Q: The target is a DUF2750 domain-containing protein from Bacteroidota, possibly just one domain of it: MTHKVPFEDRLAHFISEVSQHKEIWLLQADSGMFAMLEDDNDQSYLPVWALESEAGDAISGDWLDYAPEKMDLREFNQWMHELDEDGILIGVSPDENGKVLPFKGEVLRKMLEIAVRNE

The starting nanobody is: QVQLQESGGGLVQAGGSLRLSCAASGYTFSDRFDGWYRQAPGKEREFVAAIPFGDETEYADSVKGRFTISRDNAKNTVYLQMNSLKPEDTAVYYCAAFVLRRSPRYYWGQGTQVTVSS

In silico complex, binder last:
Amino acid sequence: MTHKVPFEDRLAHFISEVSQHKEIWLLQADSGMFAMLEDDNDQSYLPVWALESEAGDAISGDWLDYAPEKMDLREFNQWMHELDEDGILIGVSPDENGKVLPFKGEVLRKMLEIAVRNE
Amino acid sequence: QVQLQESGGGLVQAGGSLRLSCAASGYTFSDRFDGWYRQAPGKEREFVAAIPFGDETEYADSVKGRFTISRDNAKNTVYLQMNSLKPEDTAVYYCAAFVLRRSPRYYWGQGTQVTVSS
Repeated sequence: MTHKVPFEDRLAHFISEVSQHKEIWLLQADSGMFAMLEDDNDQSYLPVWALESEAGDAISGDWLDYAPEKMDLREFNQWMHELDEDGILIGVSPDENGKVLPFKGEVLRKMLEIAVRNE
Repeated sequence: QVQLQESGGGLVQAGGSLRLSCAASGYTFSDRFDGWYRQAPGKEREFVAAIPFGDETEYADSVKGRFTISRDNAKNTVYLQMNSLKPEDTAVYYCAAFVLRRSPRYYWGQGTQVTVSS
């Protein structure tokens, strides 16, 4: 089940949950490939969710052979640096239409760092 | 807790300029993500510009090259300089701050109307 709340509540939910549980959910195929989104300008987004159930609710269409994959926050923080160098944005909390909250990895890392510190 | 007040909206002819201001009280810029959004009648609120932690700027494609977000840390104020305005820019403009201290959440101003006539 995807979020049905305004986009600002989606970000607050994501940051709050991830800072609490220190894990992020992705979708991954058996091949090891992570699910990706691409917009009309060839910009790539790595979709991420705060909860397994949210990632699971997004399984449809091109992602039918994908499964939720957990990544601890420490590992994800390291990966976000590499994603920035590759020009891949983080697509936080895709809605039912696949629209994401886009962030550069370094920006999202700082948000999560601050949120974890304030827990 | 956090309060945001926009100013600088109004009626302007196409091709003109406006500068919106958003005065904030509360947290420092190091603990918040500042931005501008807009909403035209009958449409969803859409992203315009952001200045994450005061460093980098981000813009919606529709405003790149025409709008500039900036901030003055001493005045705790965020600005949106809008140049080469078009009728399509007509909307209520909202400043927003995503505050990361305590419970993460957005705070919104009440909005300021920008009307661009041909």

A: All structures and outcomes here are computed predictions, which real binding may not match.

Q: Numbering straight along each chain, the first candidate has P52Y in the nanobody's CDR2. How does it fare?

A: It comes out far ahead of the starting design in the prediction and becomes the best design so far. The proline rests on the target's V107, whereas the tyrosine reaches both V107 and F103. Its larger ring probably covers more of this hydrophobic patch. The binder's D31 also gains a salt bridge with the target's R117.

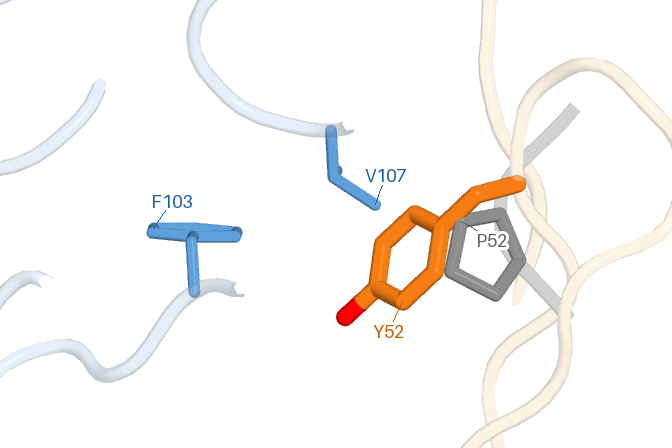
P52Y beside the target's F103 and V107, with the old side chain gray, the new one orange and target residues blue. These views use one predicted model apiece and draw its polar contacts as dashes; some don't hold up in repeat predictions, and the text doesn't count them.

Q: Keeping Y52, what does Y106D in CDR3 do?

A: The candidate falls far behind, so the tyrosine stays. Y106 lies against F7, E8 and L11 on a target helix, and with aspartate no reliable complex is predicted. The swap likely removes a broad packing surface while bringing a negative charge near the target's E8.

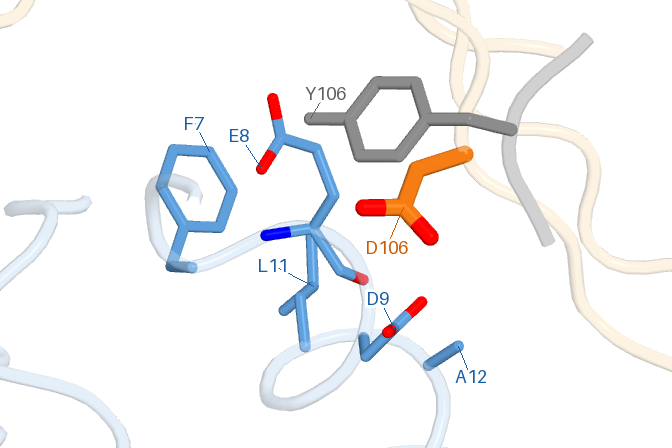
Y106D with target residues F7, E8, D9, L11 and A12.

Q: What about D31M and F33N in CDR1, together with F98Y in CDR3?

A: This trio ends up far behind the best design so far. The binder's D31 touches the target's I114 and pairs with R117, F33 sits on L11 and M111, and F98 covers L11, A12 and I15. With the swaps, the binder's placement becomes uncertain. Losing a charge pair and making two hydrophobic contacts more polar could both hurt, but the effects can't be separated.

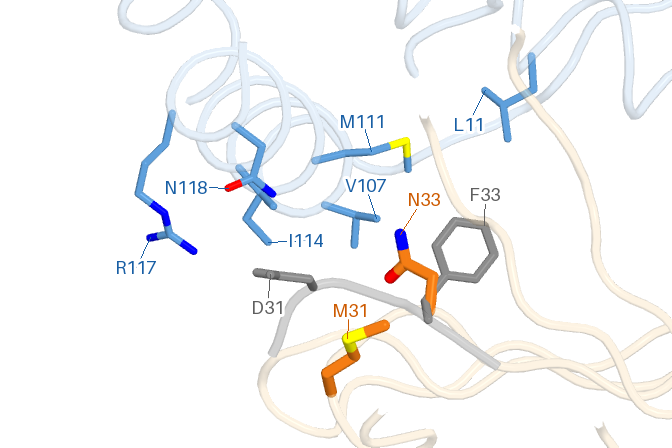
D31M and F33N, laid onto the earlier design's pose, near the target's L11, M111, I114 and R117.

Q: How do L100K, P104M and Y106V, all in CDR3, compare?

A: They come out far behind, with no dependable binding pose. In the best design so far, L100 contacts the target's M111 and I114 and makes a backbone hydrogen bond to N118. The binder's P104 rests on I15, and Y106 spans F7, E8 and L11. A charge on a hydrophobic patch, a looser loop and a missing ring are all possible causes.

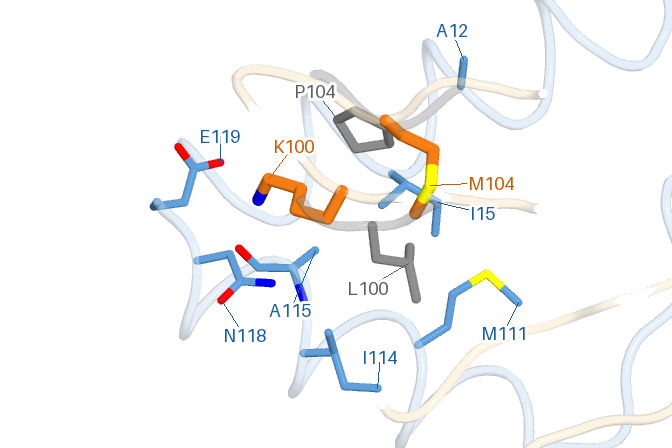
L100K and P104M, overlaid on the earlier pose, with the target's I15, M111, I114 and N118.

Q: And F98Q by itself?

A: The prediction puts it far behind. Phenylalanine fits against the target's L11, A12 and I15, while glutamine leaves no trustworthy complex. All three target side chains are nonpolar, so an amide probably finds no hydrogen-bond partner among them and replaces little of the ring's packing.

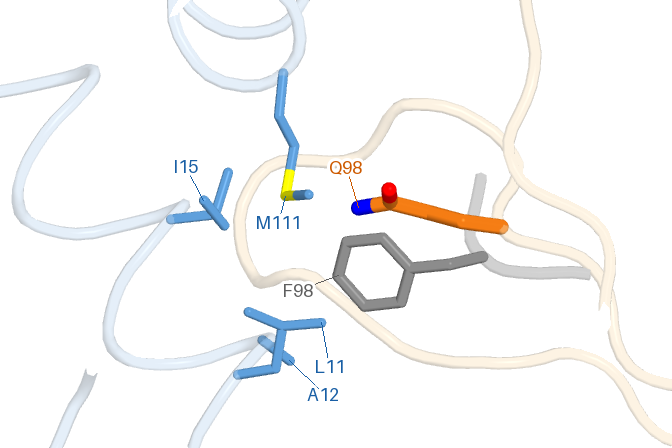
F98Q, placed on the earlier pose, facing the target's L11, A12, I15 and M111.

Q: What happens when F98D is paired with L100I?

A: That pair lands far behind. The binder's F98 and L100 normally cover hydrophobic faces on two target helices, around L11 and M111, but this candidate has no convincing pose. Given the glutamine result, a charge at 98 could be enough to explain it, which leaves isoleucine at 100 unjudged.

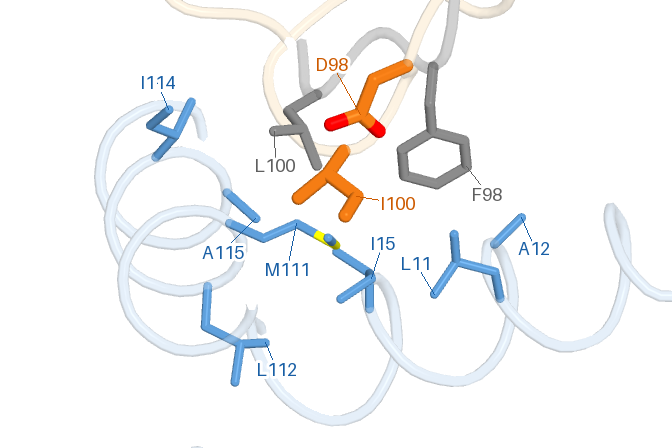
F98D and L100I, set on the earlier pose, near the target's L11, I15, M111 and I114.

Q: Where does F53M, in CDR2, leave things?

A: It comes out behind, so phenylalanine stays. Methionine touches the same target residues, K110, M111 and I114, though the binder's framework residue W108 loses its contact with the target's F7. A flexible chain may cover this surface less well than a flat ring does.

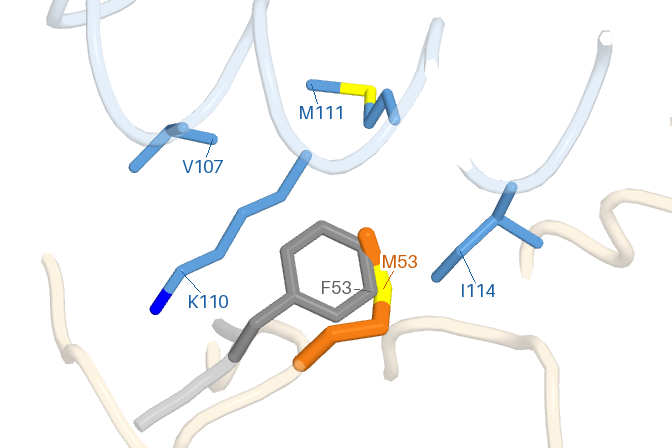
F53M against the target's V107, K110, M111 and I114.

Q: Does E56Q, in the same loop, change anything?

A: The candidate is about level with the best design so far and isn't kept. The binder's glutamate forms a salt bridge with K104 in a target loop, while glutamine only grazes K104 and V107. The charge pair seems to add little, perhaps because water competes for both partners.

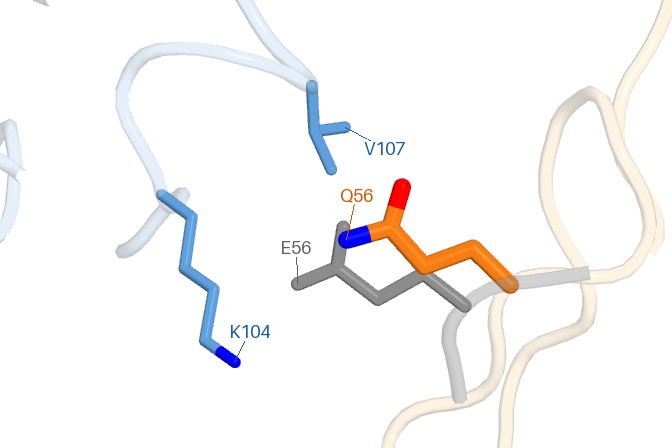
E56Q near the target's K104 and V107.

Q: Next come E56D and E58D in CDR2, with R101Y in CDR3. What is the outcome?

A: Roughly a tie, and none is carried forward. Aspartate at 56 keeps the bridge to the target's K104, while the shorter side chain at 58 loses its faint touch on that lysine. Arginine and tyrosine at 101 both just brush the target's N118. The binder's D31 loses its bridge to R117, with no evident net cost.

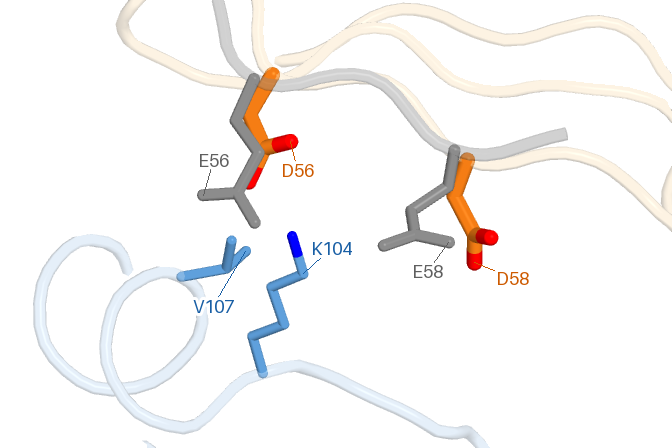
E56D and E58D with the target's K104 and V107.

Q: How about F53W with E58Q?

A: This candidate moves far ahead in the prediction and is now the best design so far. Tryptophan lays a broader ring on the same target residues, K110, M111 and I114. At 58, a glancing contact with K104 gives way to a hydrogen bond with the backbone of the target's P102, plausibly because glutamine can donate one where glutamate cannot. The binder's E56 also settles against K104, while D31 loses its packing on I114. Either swap, or both, may account for the gain.

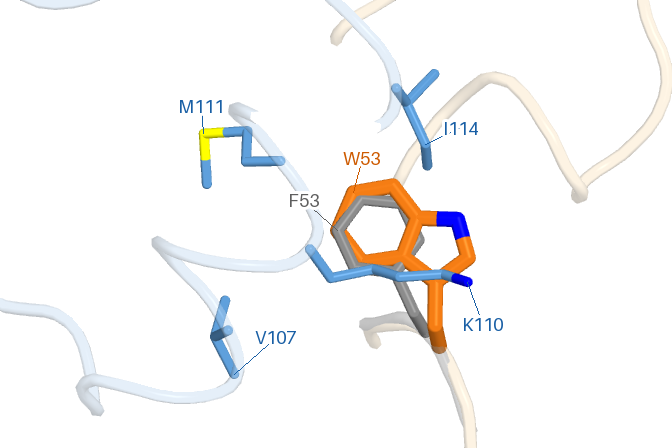
F53W beside the target's V107, K110, M111 and I114.

Q: With W53 and Q58 in place, what does F29P in CDR1 do?

A: It comes out about even and is dropped. Neither phenylalanine nor proline holds a lasting contact with the target, which fits a position outside the interface.

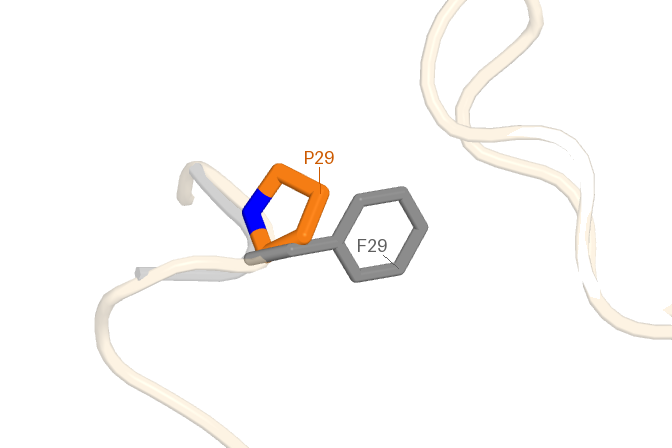
F29P, with no target residue close enough to draw.

Q: What comes of combining Y52I, E56I and F98Y?

A: The combination trails far behind, and the complex is no longer reliably placed. It gives up the binder's Y52 ring on the target's F103 and V107, along with E56's packing and salt bridge at K104. It also adds a hydroxyl to the ring that faces L11, A12 and I15. Both candidates containing F98Y fare badly, which casts suspicion on that hydroxyl without isolating it.

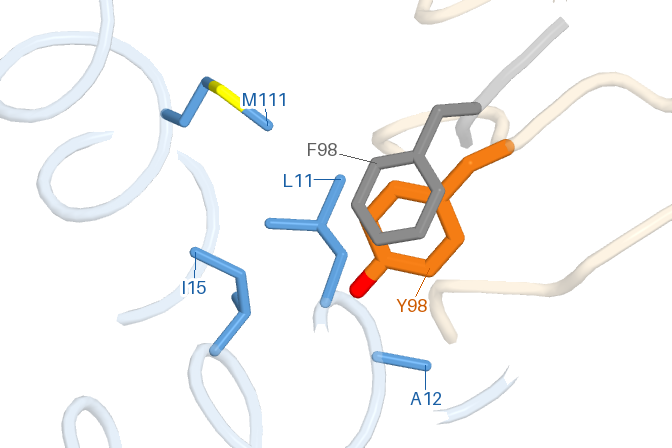
F98Y near the target's L11, A12, I15 and M111.

Q: And E56D on its own?

A: It neither gains nor loses appreciably, so glutamate stays. E56 leans on the target's K104 and V107 and pairs with the lysine's charge, whereas the shorter aspartate only skims both. As with glutamine, losing this salt bridge appears to cost little.

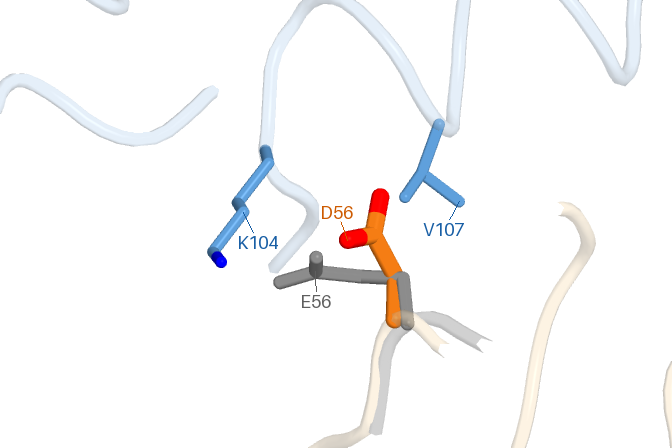
E56D next to the target's K104 and V107.

Q: In CDR3, how do L100F and P104G fare together?

A: They finish far behind, with no credible docked arrangement. The binder's leucine fits against the target's M111 and I114, where a bulkier ring may crowd the site. Glycine removes the side chain that rests on the target's I15 and probably loosens the loop. Either could be responsible.

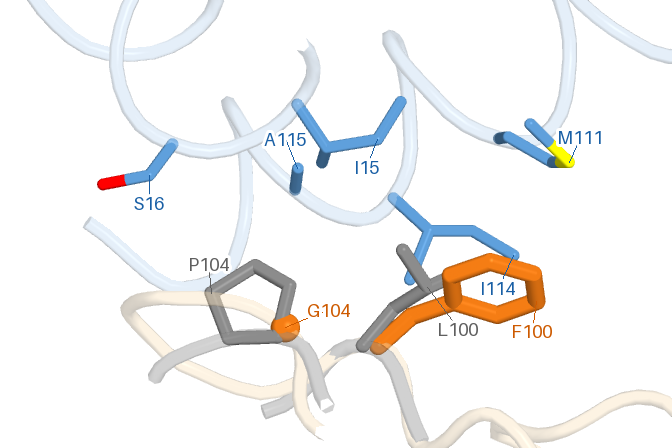
L100F and P104G with the target's I15, S16, M111, I114 and A115.

Q: What is the result for S30R with D31N, in CDR1?

A: The prediction places this candidate behind. Arginine at 30, like serine, hardly reaches the target's I114. Asparagine at 31 packs against I114, where aspartate only brushes it and N118. These contacts don't explain the setback.

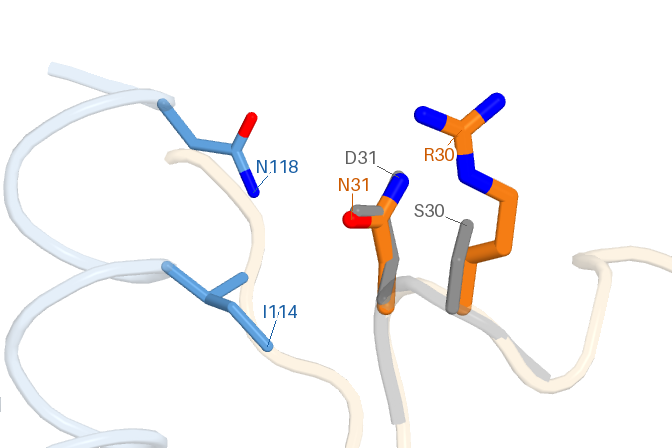
S30R and D31N near the target's I114 and N118.

Q: And T28S, in that same loop?

A: It is essentially level and isn't adopted. The swap removes a methyl group at a position where neither residue makes steady contact with the target.

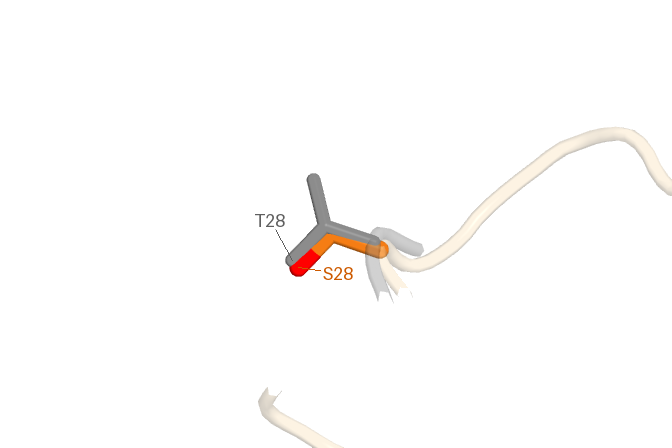
T28S, with no target residue near enough to show.

Q: How does a candidate with E56D, S103P and P104V do?

A: It comes out ahead, and all three swaps enter the best design so far. The binder's D56 forms the salt bridge to the target's K104, and valine takes over proline's contact with I15. Neither serine nor proline at 103 steadily touches the target, but the neighboring binder residue R102 gains a salt bridge with the target's E119. Since E56D alone is level, the CDR3 pair is the likelier source, perhaps because moving the proline reshapes the loop.

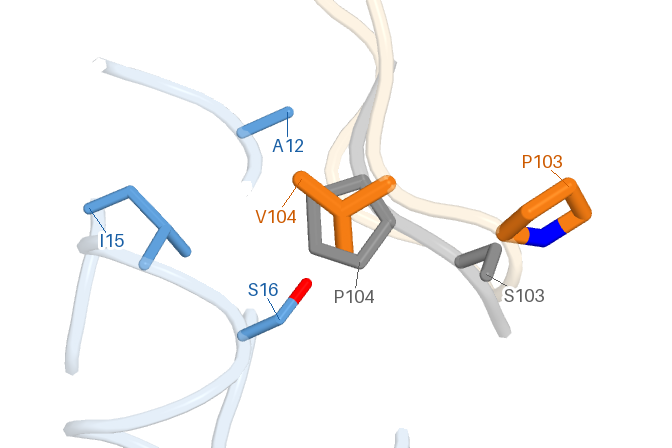
S103P and P104V alongside the target's A12, I15 and S16.

Q: Building on that design, what does L100R do?

A: It drops far behind. The binder's leucine now nestles against the target's M111, I114 and A115, with its backbone hydrogen bonded to N118. With arginine, no pose can be trusted. A long, charged side chain probably suits this nonpolar site poorly, and the setbacks involving lysine, isoleucine and phenylalanine are consistent with a demanding fit.

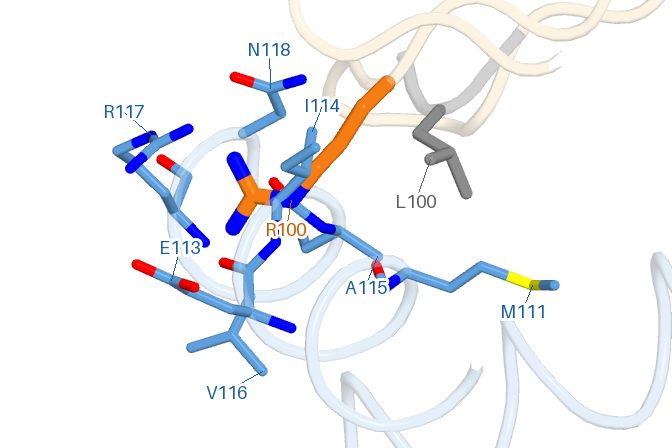
L100R, laid onto the earlier pose, near the target's M111, I114, A115 and N118.

Q: What about Y106N?

A: That candidate comes out far behind. Tyrosine covers the target's F7, E8 and L11, while asparagine scarcely touches E8. The binder's V104 gains contact with the target's A12, but F98 loses I15 and W108 loses F7. Because asparagine is neutral, charge repulsion can't be the whole story at 106. The missing ring is the likelier cause, which also fits the aspartate and valine candidates.

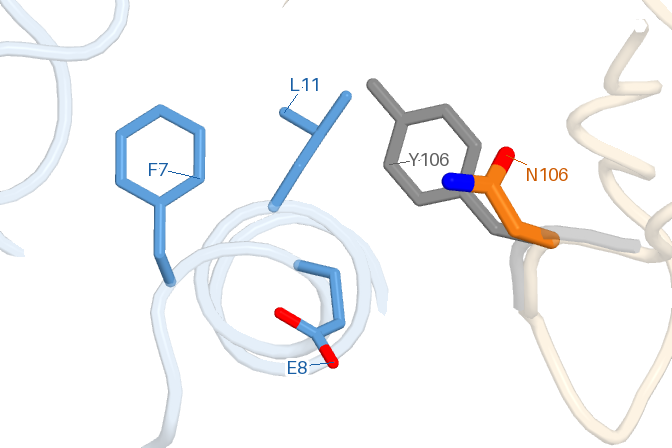
Y106N with the target's F7, E8 and L11.

Q: Which design is best overall?

A: The one carrying P52Y, F53W, E56D, E58Q, S103P and P104V. It comes out far ahead of the start in the prediction, with a confidently modelled interface. Its sequence is: QVQLQESGGGLVQAGGSLRLSCAASGYTFSDRFDGWYRQAPGKEREFVAAIYWGDDTQYADSVKGRFTISRDNAKNTVYLQMNSLKPEDTAVYYCAAFVLRRPVRYYWGQGTQVTVSS

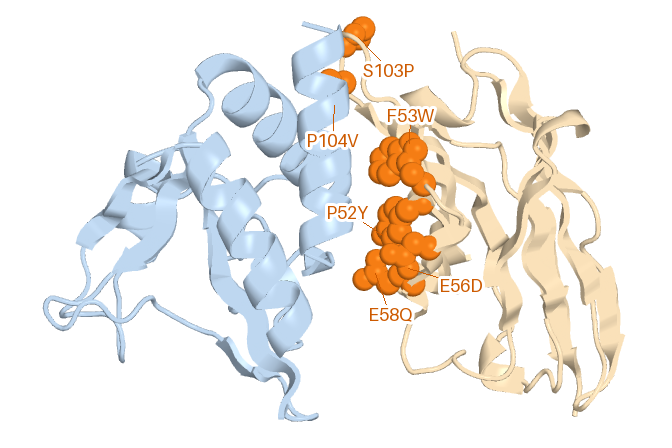
The whole final complex, with the target pale blue, the binder pale orange and side chains that differ from the start as orange spheres.

Q: So what does this target want from a binder?

A: The predictions favor close hydrophobic coverage of two helices. On the target's F7, L11, A12 and I15, that means phenylalanine at binder position 98 and tyrosine at 106, supported by V104 and the framework's Y37 and W108. On the helix running from V107 to N118, they favor leucine at 100, with F33 nearby and large aromatic side chains in CDR2. Tyrosine at 52 reaches across to the target's F103 and is the one gain traced to a single swap.

Tryptophan at 53 is favored together with glutamine at 58, which hydrogen bonds to the target's backbone. Proline at 103 and valine at 104 likewise come as a package, accompanied by a salt bridge from the binder's R102 to the target's E119. The charge at 56 seems optional, and the swaps at 28 and 29 make little difference.

The predictions argue against trading the rings at 98 or 106 for smaller polar or acidic side chains, putting a positive charge at 100, or replacing the ring at 53 with methionine.